# Antibody Fv design against a Muribaculaceae cytokinin riboside 5'-monophosphate phosphoribohydrolase

Target sequence: MMRIAVYCSSRDHLAPQYENAATALGQWIGSHGYTMVYGGVKSGLMHTVAQAAHESGGKLLGVVPARFVERTDPLVDRVINCHDLGDRKTIMMDNADLFVVLPGGLGTIDEWISTLSQLIVNDGDRRSIVVVNIDGIYDHQLAQLEATAHSVFARGKHIDMSIAVDNIEEMNVQLEKVSNDYEK

Starting Fv, numbered sequentially along each chain: VH: EVQLVESGGGVVQPGGSLRLSCVASGFTFRSHNMNWVRQAPGKGLEWVAFVIQYLGIQYYAESVRGRFTISRDDSKNTVFLQMDSLRPEDTAIYYCAKNASTQDRGLSTFIFQHWGQGTLVTVSS VL: QSALTQPASVSGSPGQSITISCTGTSSDVGDLDYVSWYRQHPGEAPKAIIFDVSKRPSGISNRFSGSKFGNTASLTISGLQAEDEADYYCAAHDPETGWLFGGGTKVTVL

This is the structural model for those sequences.
Amino acid sequence: MMRIAVYCSSRDHLAPQYENAATALGQWIGSHGYTMVYGGVKSGLMHTVAQAAHESGGKLLGVVPARFVERTDPLVDRVINCHDLGDRKTIMMDNADLFVVLPGGLGTIDEWISTLSQLIVNDGDRRSIVVVNIDGIYDHQLAQLEATAHSVFARGKHIDMSIAVDNIEEMNVQLEKVSNDYEK
Amino acid sequence: EVQLVESGGGVVQPGGSLRLSCVASGFTFRSHNMNWVRQAPGKGLEWVAFVIQYLGIQYYAESVRGRFTISRDDSKNTVFLQMDSLRPEDTAIYYCAKNASTQDRGLSTFIFQHWGQGTLVTVSS
Amino acid sequence: QSALTQPASVSGSPGQSITISCTGTSSDVGDLDYVSWYRQHPGEAPKAIIFDVSKRPSGISNRFSGSKFGNTASLTISGLQAEDEADYYCAAHDPETGWLFGGGTKVTVL
Repeated sequence: MMRIAVYCSSRDHLAPQYENAATALGQWIGSHGYTMVYGGVKSGLMHTVAQAAHESGGKLLGVVPARFVERTDPLVDRVINCHDLGDRKTIMMDNADLFVVLPGGLGTIDEWISTLSQLIVNDGDRRSIVVVNIDGIYDHQLAQLEATAHSVFARGKHIDMSIAVDNIEEMNVQLEKVSNDYEK
Repeated sequence: EVQLVESGGGVVQPGGSLRLSCVASGFTFRSHNMNWVRQAPGKGLEWVAFVIQYLGIQYYAESVRGRFTISRDDSKNTVFLQMDSLRPEDTAIYYCAKNASTQDRGLSTFIFQHWGQGTLVTVSS
Repeated sequence: QSALTQPASVSGSPGQSITISCTGTSSDVGDLDYVSWYRQHPGEAPKAIIFDVSKRPSGISNRFSGSKFGNTASLTISGLQAEDEADYYCAAHDPETGWLFGGGTKVTVL
């Protein structure tokens, strides 16, 4: 069935609204019986979304770099070990049908933009990225992507792939639309 | 249903000022680029300005740069055009236009997807 | 002055096909890979009929089609009908000047 890659913060002690978004995403993945593909380590929102997906009936595929093997989340059903953060991104992309960006920092943004760049280069790749923009944390990045689309450096297509949502309700609507299109 | 309703047009003397408003409904306003496009009597369409989603980055046609200011208030679903130092050649119907967003899958964010009915600005002595 | 050149008028008889051209005036003006087309009936606001060269928004008849060759985009109206009588504009984005519209083409149905 559908495989959902999740990019998010591994930091603990985040504000409740970020935790709530991660929980809601995990519940959506789990209630559909989908597989969640993630960084596979037990910390922060990464663990929060994994726990919600597991408790709701989803399957967990962890992609864990060699240096983090001892931190592998015990919730995972399957582990793919990788060499570093570079090939972790490639393996996550190769094992996903949809990408979801939860709140996070530089590492999360790196995963988002790396995925977007690869989707743009590969003609015919129609996979979507859903960007969960809680409290406008990604407003600058979203605006920069749009500004780039109107610059001499435009590839146009990257804007069509990053679906920005501002809250959990919008997230659920867009996830359901993408899920319905996948099954057709 | 998407609706765009322009207001604020009128008659003004050269050198004067006007502020146009466009109230939007039926879509998530802050995730869409918003535009002003004008049409002088008997002439074609001319893009005037747009304001980018989220942060409100502004872009202007050369003919209005330094005289017009576009802005948005996402809490009121409204885009504005402040027009200063008006000239007779600014006489036109001013349309508010919405681009598609990434939530409109299958559409480009470059399309002027929906247009209002316009508001007339006349600059004459 | 527009950097996108359209013929001032095009005419055809009911049932025929007509084509409207839209040509950039230099190699660096207007990105025709994202050209869009708008129809405007007298006294009305413009309406999008083609985007990204050849795609139609929902609700637009398949009698309207678009294409591009080199620095020229084309809008074709097949099965010409009385209601197709209108002004038609192409539009393209240019990084230096912003959005550019062609000068418009009046379509007359004979």

All structures and binding changes described here are computational predictions, unconfirmed by measurement.

## Alanine in place of VH Phe50

This CDR-H2 substitution is predicted to be harmless, and the starting design remains the template. Alanine loses the ring's contact with target His150, but VH Tyr59 now lies against that histidine and may compensate.

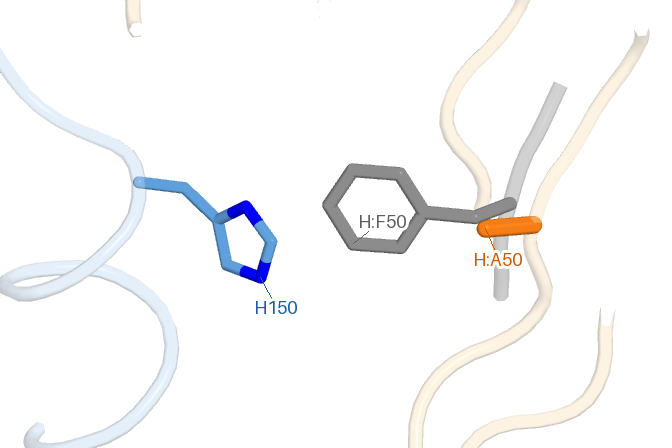
Alanine in place of VH Phe50 near target His150, with the old side chain gray, the new one orange and target residues blue. The close-ups each come from a single predicted structure, whose polar contacts are dashed; the text counts only contacts that most of the models share.

## Threonine in place of VH Gln103

Predicted binding is about unchanged by this CDR-H3 substitution, which is not kept. The shorter threonine still rests against target Gln174 but gives up the hydrogen bond to the target Ala164 backbone, apparently at little cost.

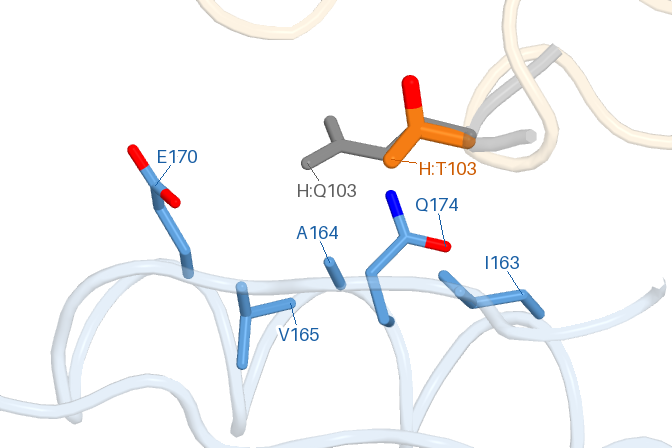
Threonine in place of VH Gln103, with target Ala164, Glu170 and Gln174.

## Leucine in place of VH Asn33, tyrosine in place of VH Phe110

Together, these CDR-H1 and CDR-H3 substitutions are predicted to be harmless, leaving the template as it is. Leucine touches target Glu146 but cannot hydrogen-bond to it as asparagine does; VH Gln53 takes over that role. Tyrosine trades packing against target Ala149 and His150 for a hydrogen bond to the Ala149 backbone.

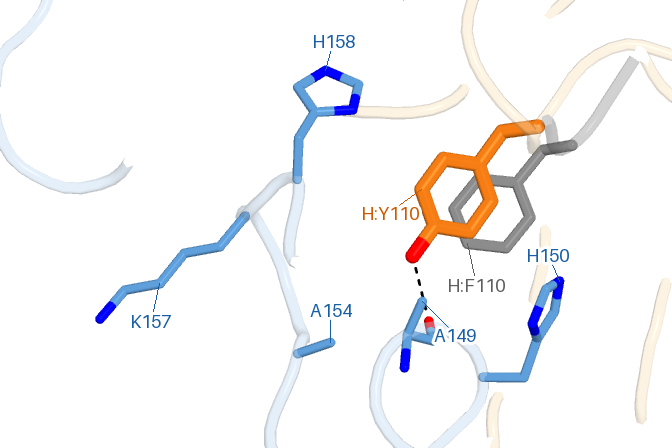
Tyrosine in place of VH Phe110, with target Ala149 and His150.

## Serine in place of VH Thr109, tyrosine in place of VL His93

This CDR-H3 and CDR-L3 pair is predicted to be helpful and enters the template. Threonine only grazes target Glu146 and Asp160, whereas serine hydrogen-bonds to Glu146. Tyrosine preserves the packing against target His150 and adds a hydrogen bond to its backbone. Either better-placed hydroxyl could account for the gain.

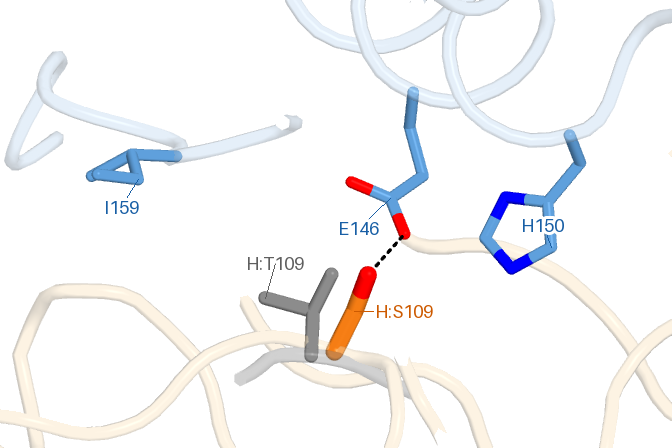
Serine in place of VH Thr109, with target Glu146, His150 and Ile159.

## Histidine in place of VH Ser31

The prediction for this CDR-H1 substitution is helpful, so it is carried forward. Serine makes no lasting contact, while the longer histidine hydrogen-bonds to target Asp166 and Glu170. Reaching this acidic patch with a donor probably explains the improvement.

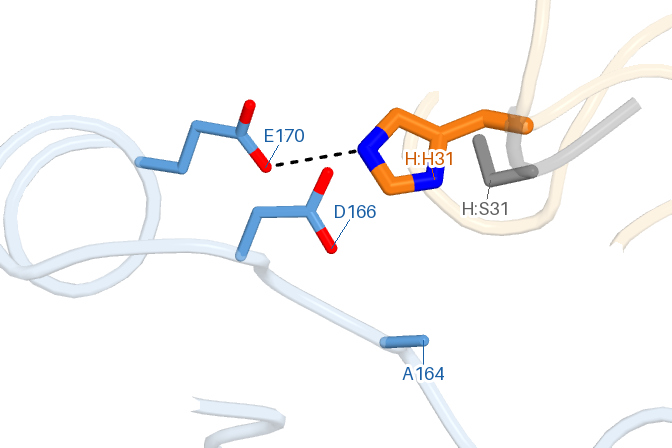
Histidine in place of VH Ser31, with target Asp166 and Glu170.

## Arginine in place of VH Gln53, glutamate in place of VL Asp33

These CDR-H2 and CDR-L1 substitutions are jointly predicted to be helpful and become part of the template. Glutamine merely brushes target Ala143 and Glu146, while arginine forms a salt bridge with Glu146 in the helix. Neither acid at VL 33 holds a contact here, so charge pairing by arginine is the likelier cause, though it is not tested alone.

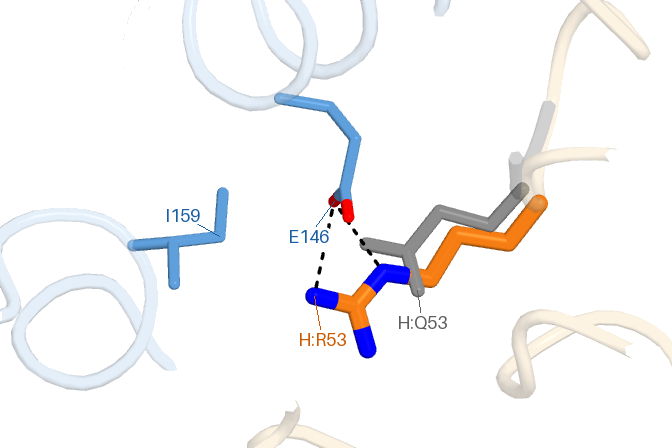
Arginine in place of VH Gln53, with target Glu146 and Ile159.

## Lysine in place of VH Gln58, arginine in place of VL Asp31

The variant is predicted to be harmless and is not adopted. Neither the CDR-H2 nor the CDR-L1 position engages the target steadily before or after, consistent with the added positive charge making little difference.

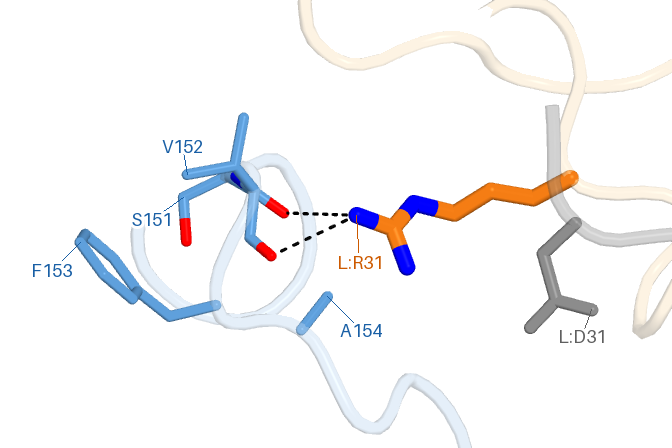
Arginine in place of VL Asp31, with target Ser151, Val152, Phe153 and Ala154.

## Arginine in place of VH His31

This CDR-H1 substitution is predicted to be very harmful, and histidine stays. Arginine replaces histidine's hydrogen bonds and packing at target Asp166 and Glu170 with salt bridges, which alone would not explain the drop. Its length may disturb the wider fit: VH Leu55 leaves target Asp139, and VH Thr102 shifts its backbone partner from target Ala164 to Ser162.

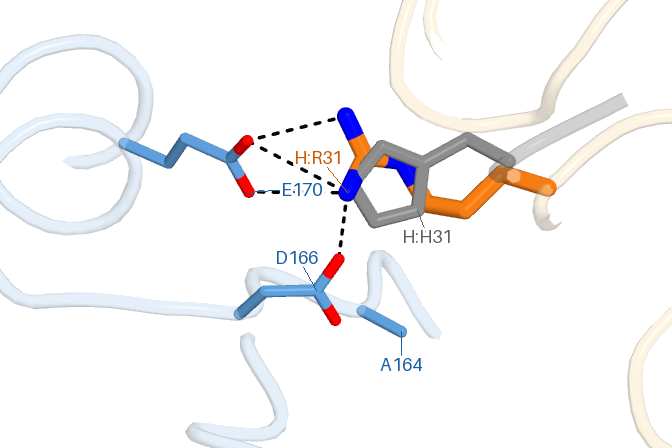
Arginine in place of VH His31, with target Asp166 and Glu170.

## Threonine in place of VH Ile52, serine in place of VH Thr102, arginine in place of VL Asp31

The combination is predicted to be helpful and becomes the template. In CDR-H2, threonine stays against target Glu146 but loses Ala143. In CDR-H3, serine hydrogen-bonds to the backbone of target Ser162 instead of Ala164, and nestles against Asp160 and Ile163.

Unlike the aspartate, VL Arg31 hydrogen-bonds to the backbone of target Ala149, Ser151, Ala154 and Arg155, where carbonyls around a helix end suit its donors. The same arginine finds no partner in the earlier variant, so its placement may depend on the accompanying substitutions.

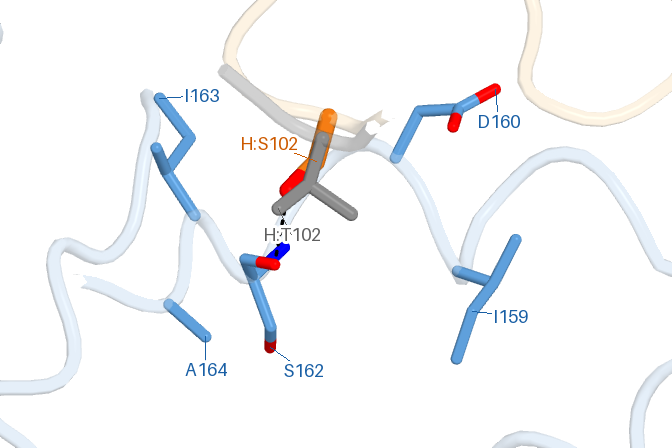
Serine in place of VH Thr102, with target Asp160, Ser162, Ile163 and Ala164.

## Tyrosine in place of VH Arg53, leucine in place of VH Phe110, threonine in place of VL Pro95

A very harmful effect is predicted, and the template stands. Tyrosine forfeits the CDR-H2 salt bridge to target Glu146. Leucine in CDR-H3 touches target Lys157 instead of His150 and Gly156, and threonine in CDR-L3 retains target Ser151 but loses Val152. Lost charge pairing and poorer packing may both contribute.

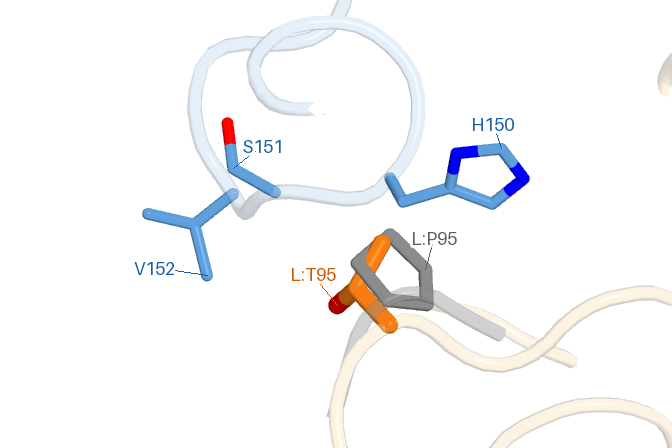
Threonine in place of VL Pro95, with target His150, Ser151 and Val152.

## Tyrosine in place of VH Arg30, asparagine in place of VH Leu55, leucine in place of VL Arg31

This variant is predicted to be very harmful and is dropped. In CDR-H1, salt bridges to target Asp139 and Asp166 give way to a hydrogen bond to Asp139. Asparagine in CDR-H2 keeps target Ala143 but loses Asp139 and His140. Leucine in CDR-L1, with no side-chain donors, abandons the backbone hydrogen bonds and just skims target Arg155. Any of these losses could matter.

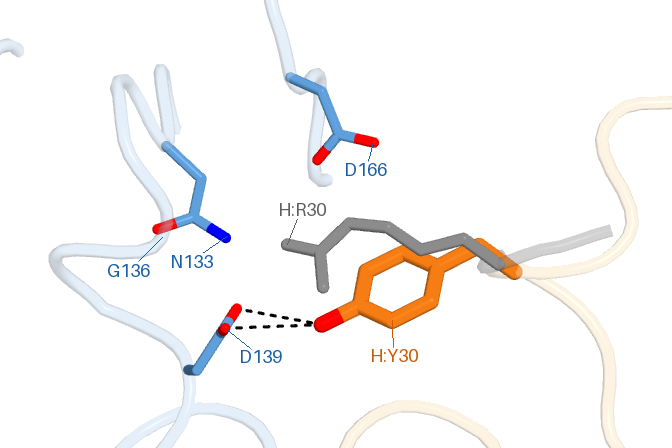
Tyrosine in place of VH Arg30, with target Asp139 and Asp166.

## Lysine in place of VH Arg30, threonine in place of VH Gln103

The pair is predicted to be harmful, so neither is kept. Lysine pairs with target Asp166 but no longer Asp139. Threonine stays against target Gln174, bonding through its own backbone, but loses the hydrogen bonds to target Ala164 and Glu170. Its earlier neutrality points toward lysine as the cause, although glutamine is more engaged in this template.

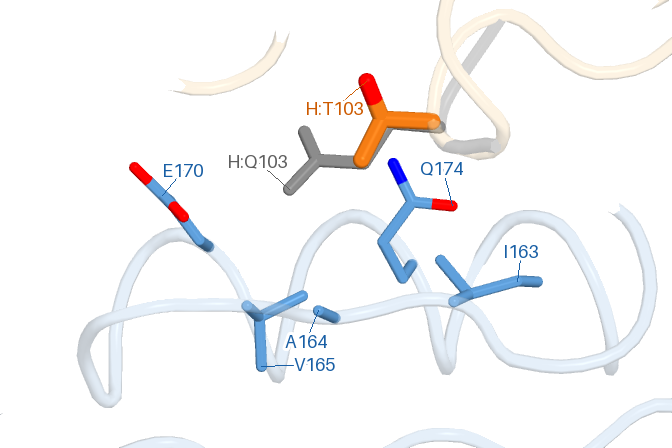
Threonine in place of VH Gln103, with target Ala164, Glu170 and Gln174.

## Glutamate in place of VH Arg30, lysine in place of VH Tyr59

Predicted to be harmful, this variant also leaves the template unchanged. Glutamate loses the salt bridges to target Asp139 and Asp166, which probably repel it. Lysine in CDR-H2 does not reproduce tyrosine's packing against target His150. The two effects cannot be separated.

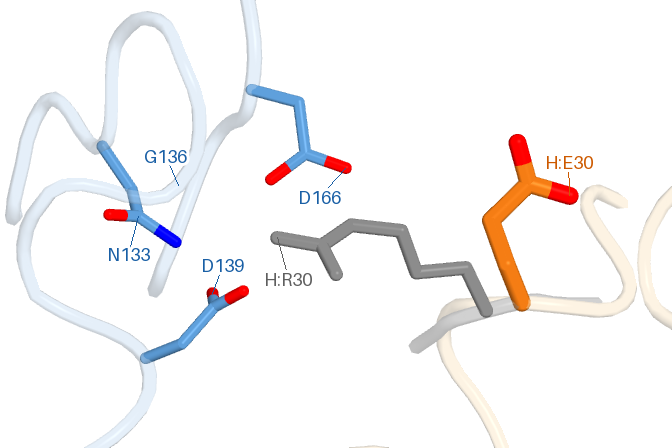
Glutamate in place of VH Arg30, with target Asp139 and Asp166.

## Leucine in place of VH Tyr54, asparagine in place of VH Gln103, glutamate in place of VH Ser108

These substitutions are predicted to be very harmful together and are discarded. Leucine in CDR-H2 still meets target Asp139 and Leu142. In CDR-H3, asparagine keeps hydrogen bonds to target Ala164 and Gln174 but loses Glu170, as does VH His31. Glutamate, like serine, only skirts target Asp160, but brings a like charge near it. These modest changes only partly explain so large a drop.

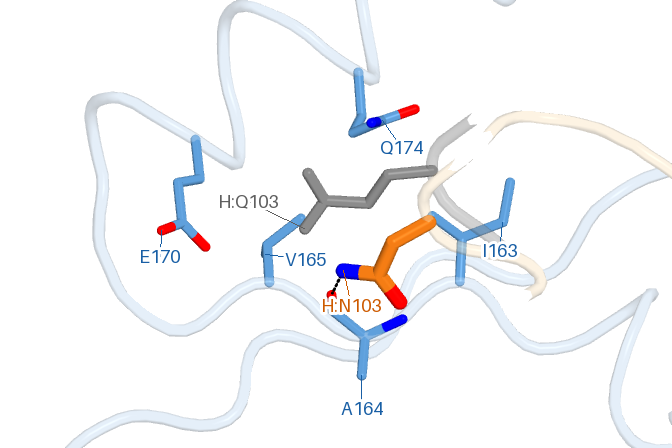
Asparagine in place of VH Gln103, with target Ala164, Glu170 and Gln174.

## The final design

The best design is the last template, predicted to bind far better than the start, with a confidently modelled interface: VH: EVQLVESGGGVVQPGGSLRLSCVASGFTFRHHNMNWVRQAPGKGLEWVAFVTRYLGIQYYAESVRGRFTISRDDSKNTVFLQMDSLRPEDTAIYYCAKNASSQDRGLSSFIFQHWGQGTLVTVSS VL: QSALTQPASVSGSPGQSITISCTGTSSDVGRLEYVSWYRQHPGEAPKAIIFDVSKRPSGISNRFSGSKFGNTASLTISGLQAEDEADYYCAAYDPETGWLFGGGTKVTVL

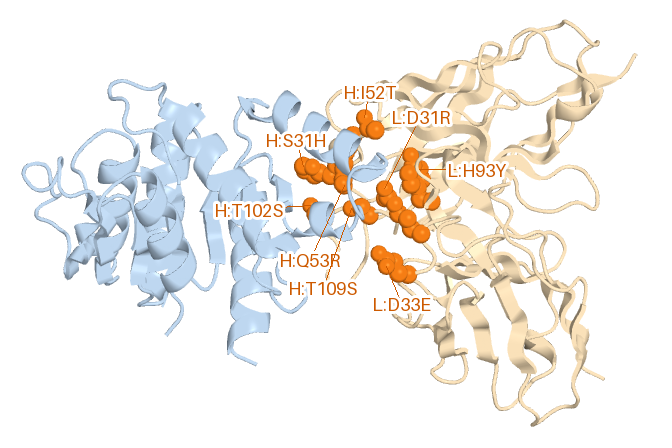
The final complex, with the target pale blue, the Fv pale orange and side chains that differ from the start as orange spheres.

## What the predictions favor

The target's acidic residues favor well-fitted donors and positive charges: VH Arg30 at target Asp139 and Asp166, VH His31 at target Asp166 and Glu170, and VH Arg53 at target Glu146. Small hydroxyl side chains suit VH 102 and 109, which finally lie along target Ile159 to Ile163, while VH Gln103 reaches target Ala164, Glu170 and Gln174.

Around target His150, the predictions favor rings such as VL Tyr93 and VH Tyr59 and Phe110, though VH Phe50 appears dispensable. VH Tyr54 and Leu55 cover the target helix from Asp139 to Ala143, and VL Arg31 supplies donors to the target backbone from Ala149 to Arg155.

The clearest thing to avoid is arginine at VH 31, despite its complementary charge. On evidence from combined substitutions only, the predictions also disfavor replacing VH Arg30, VH Arg53 or VL Arg31, thinning the packing around target His150, and placing acids beside the target's aspartates.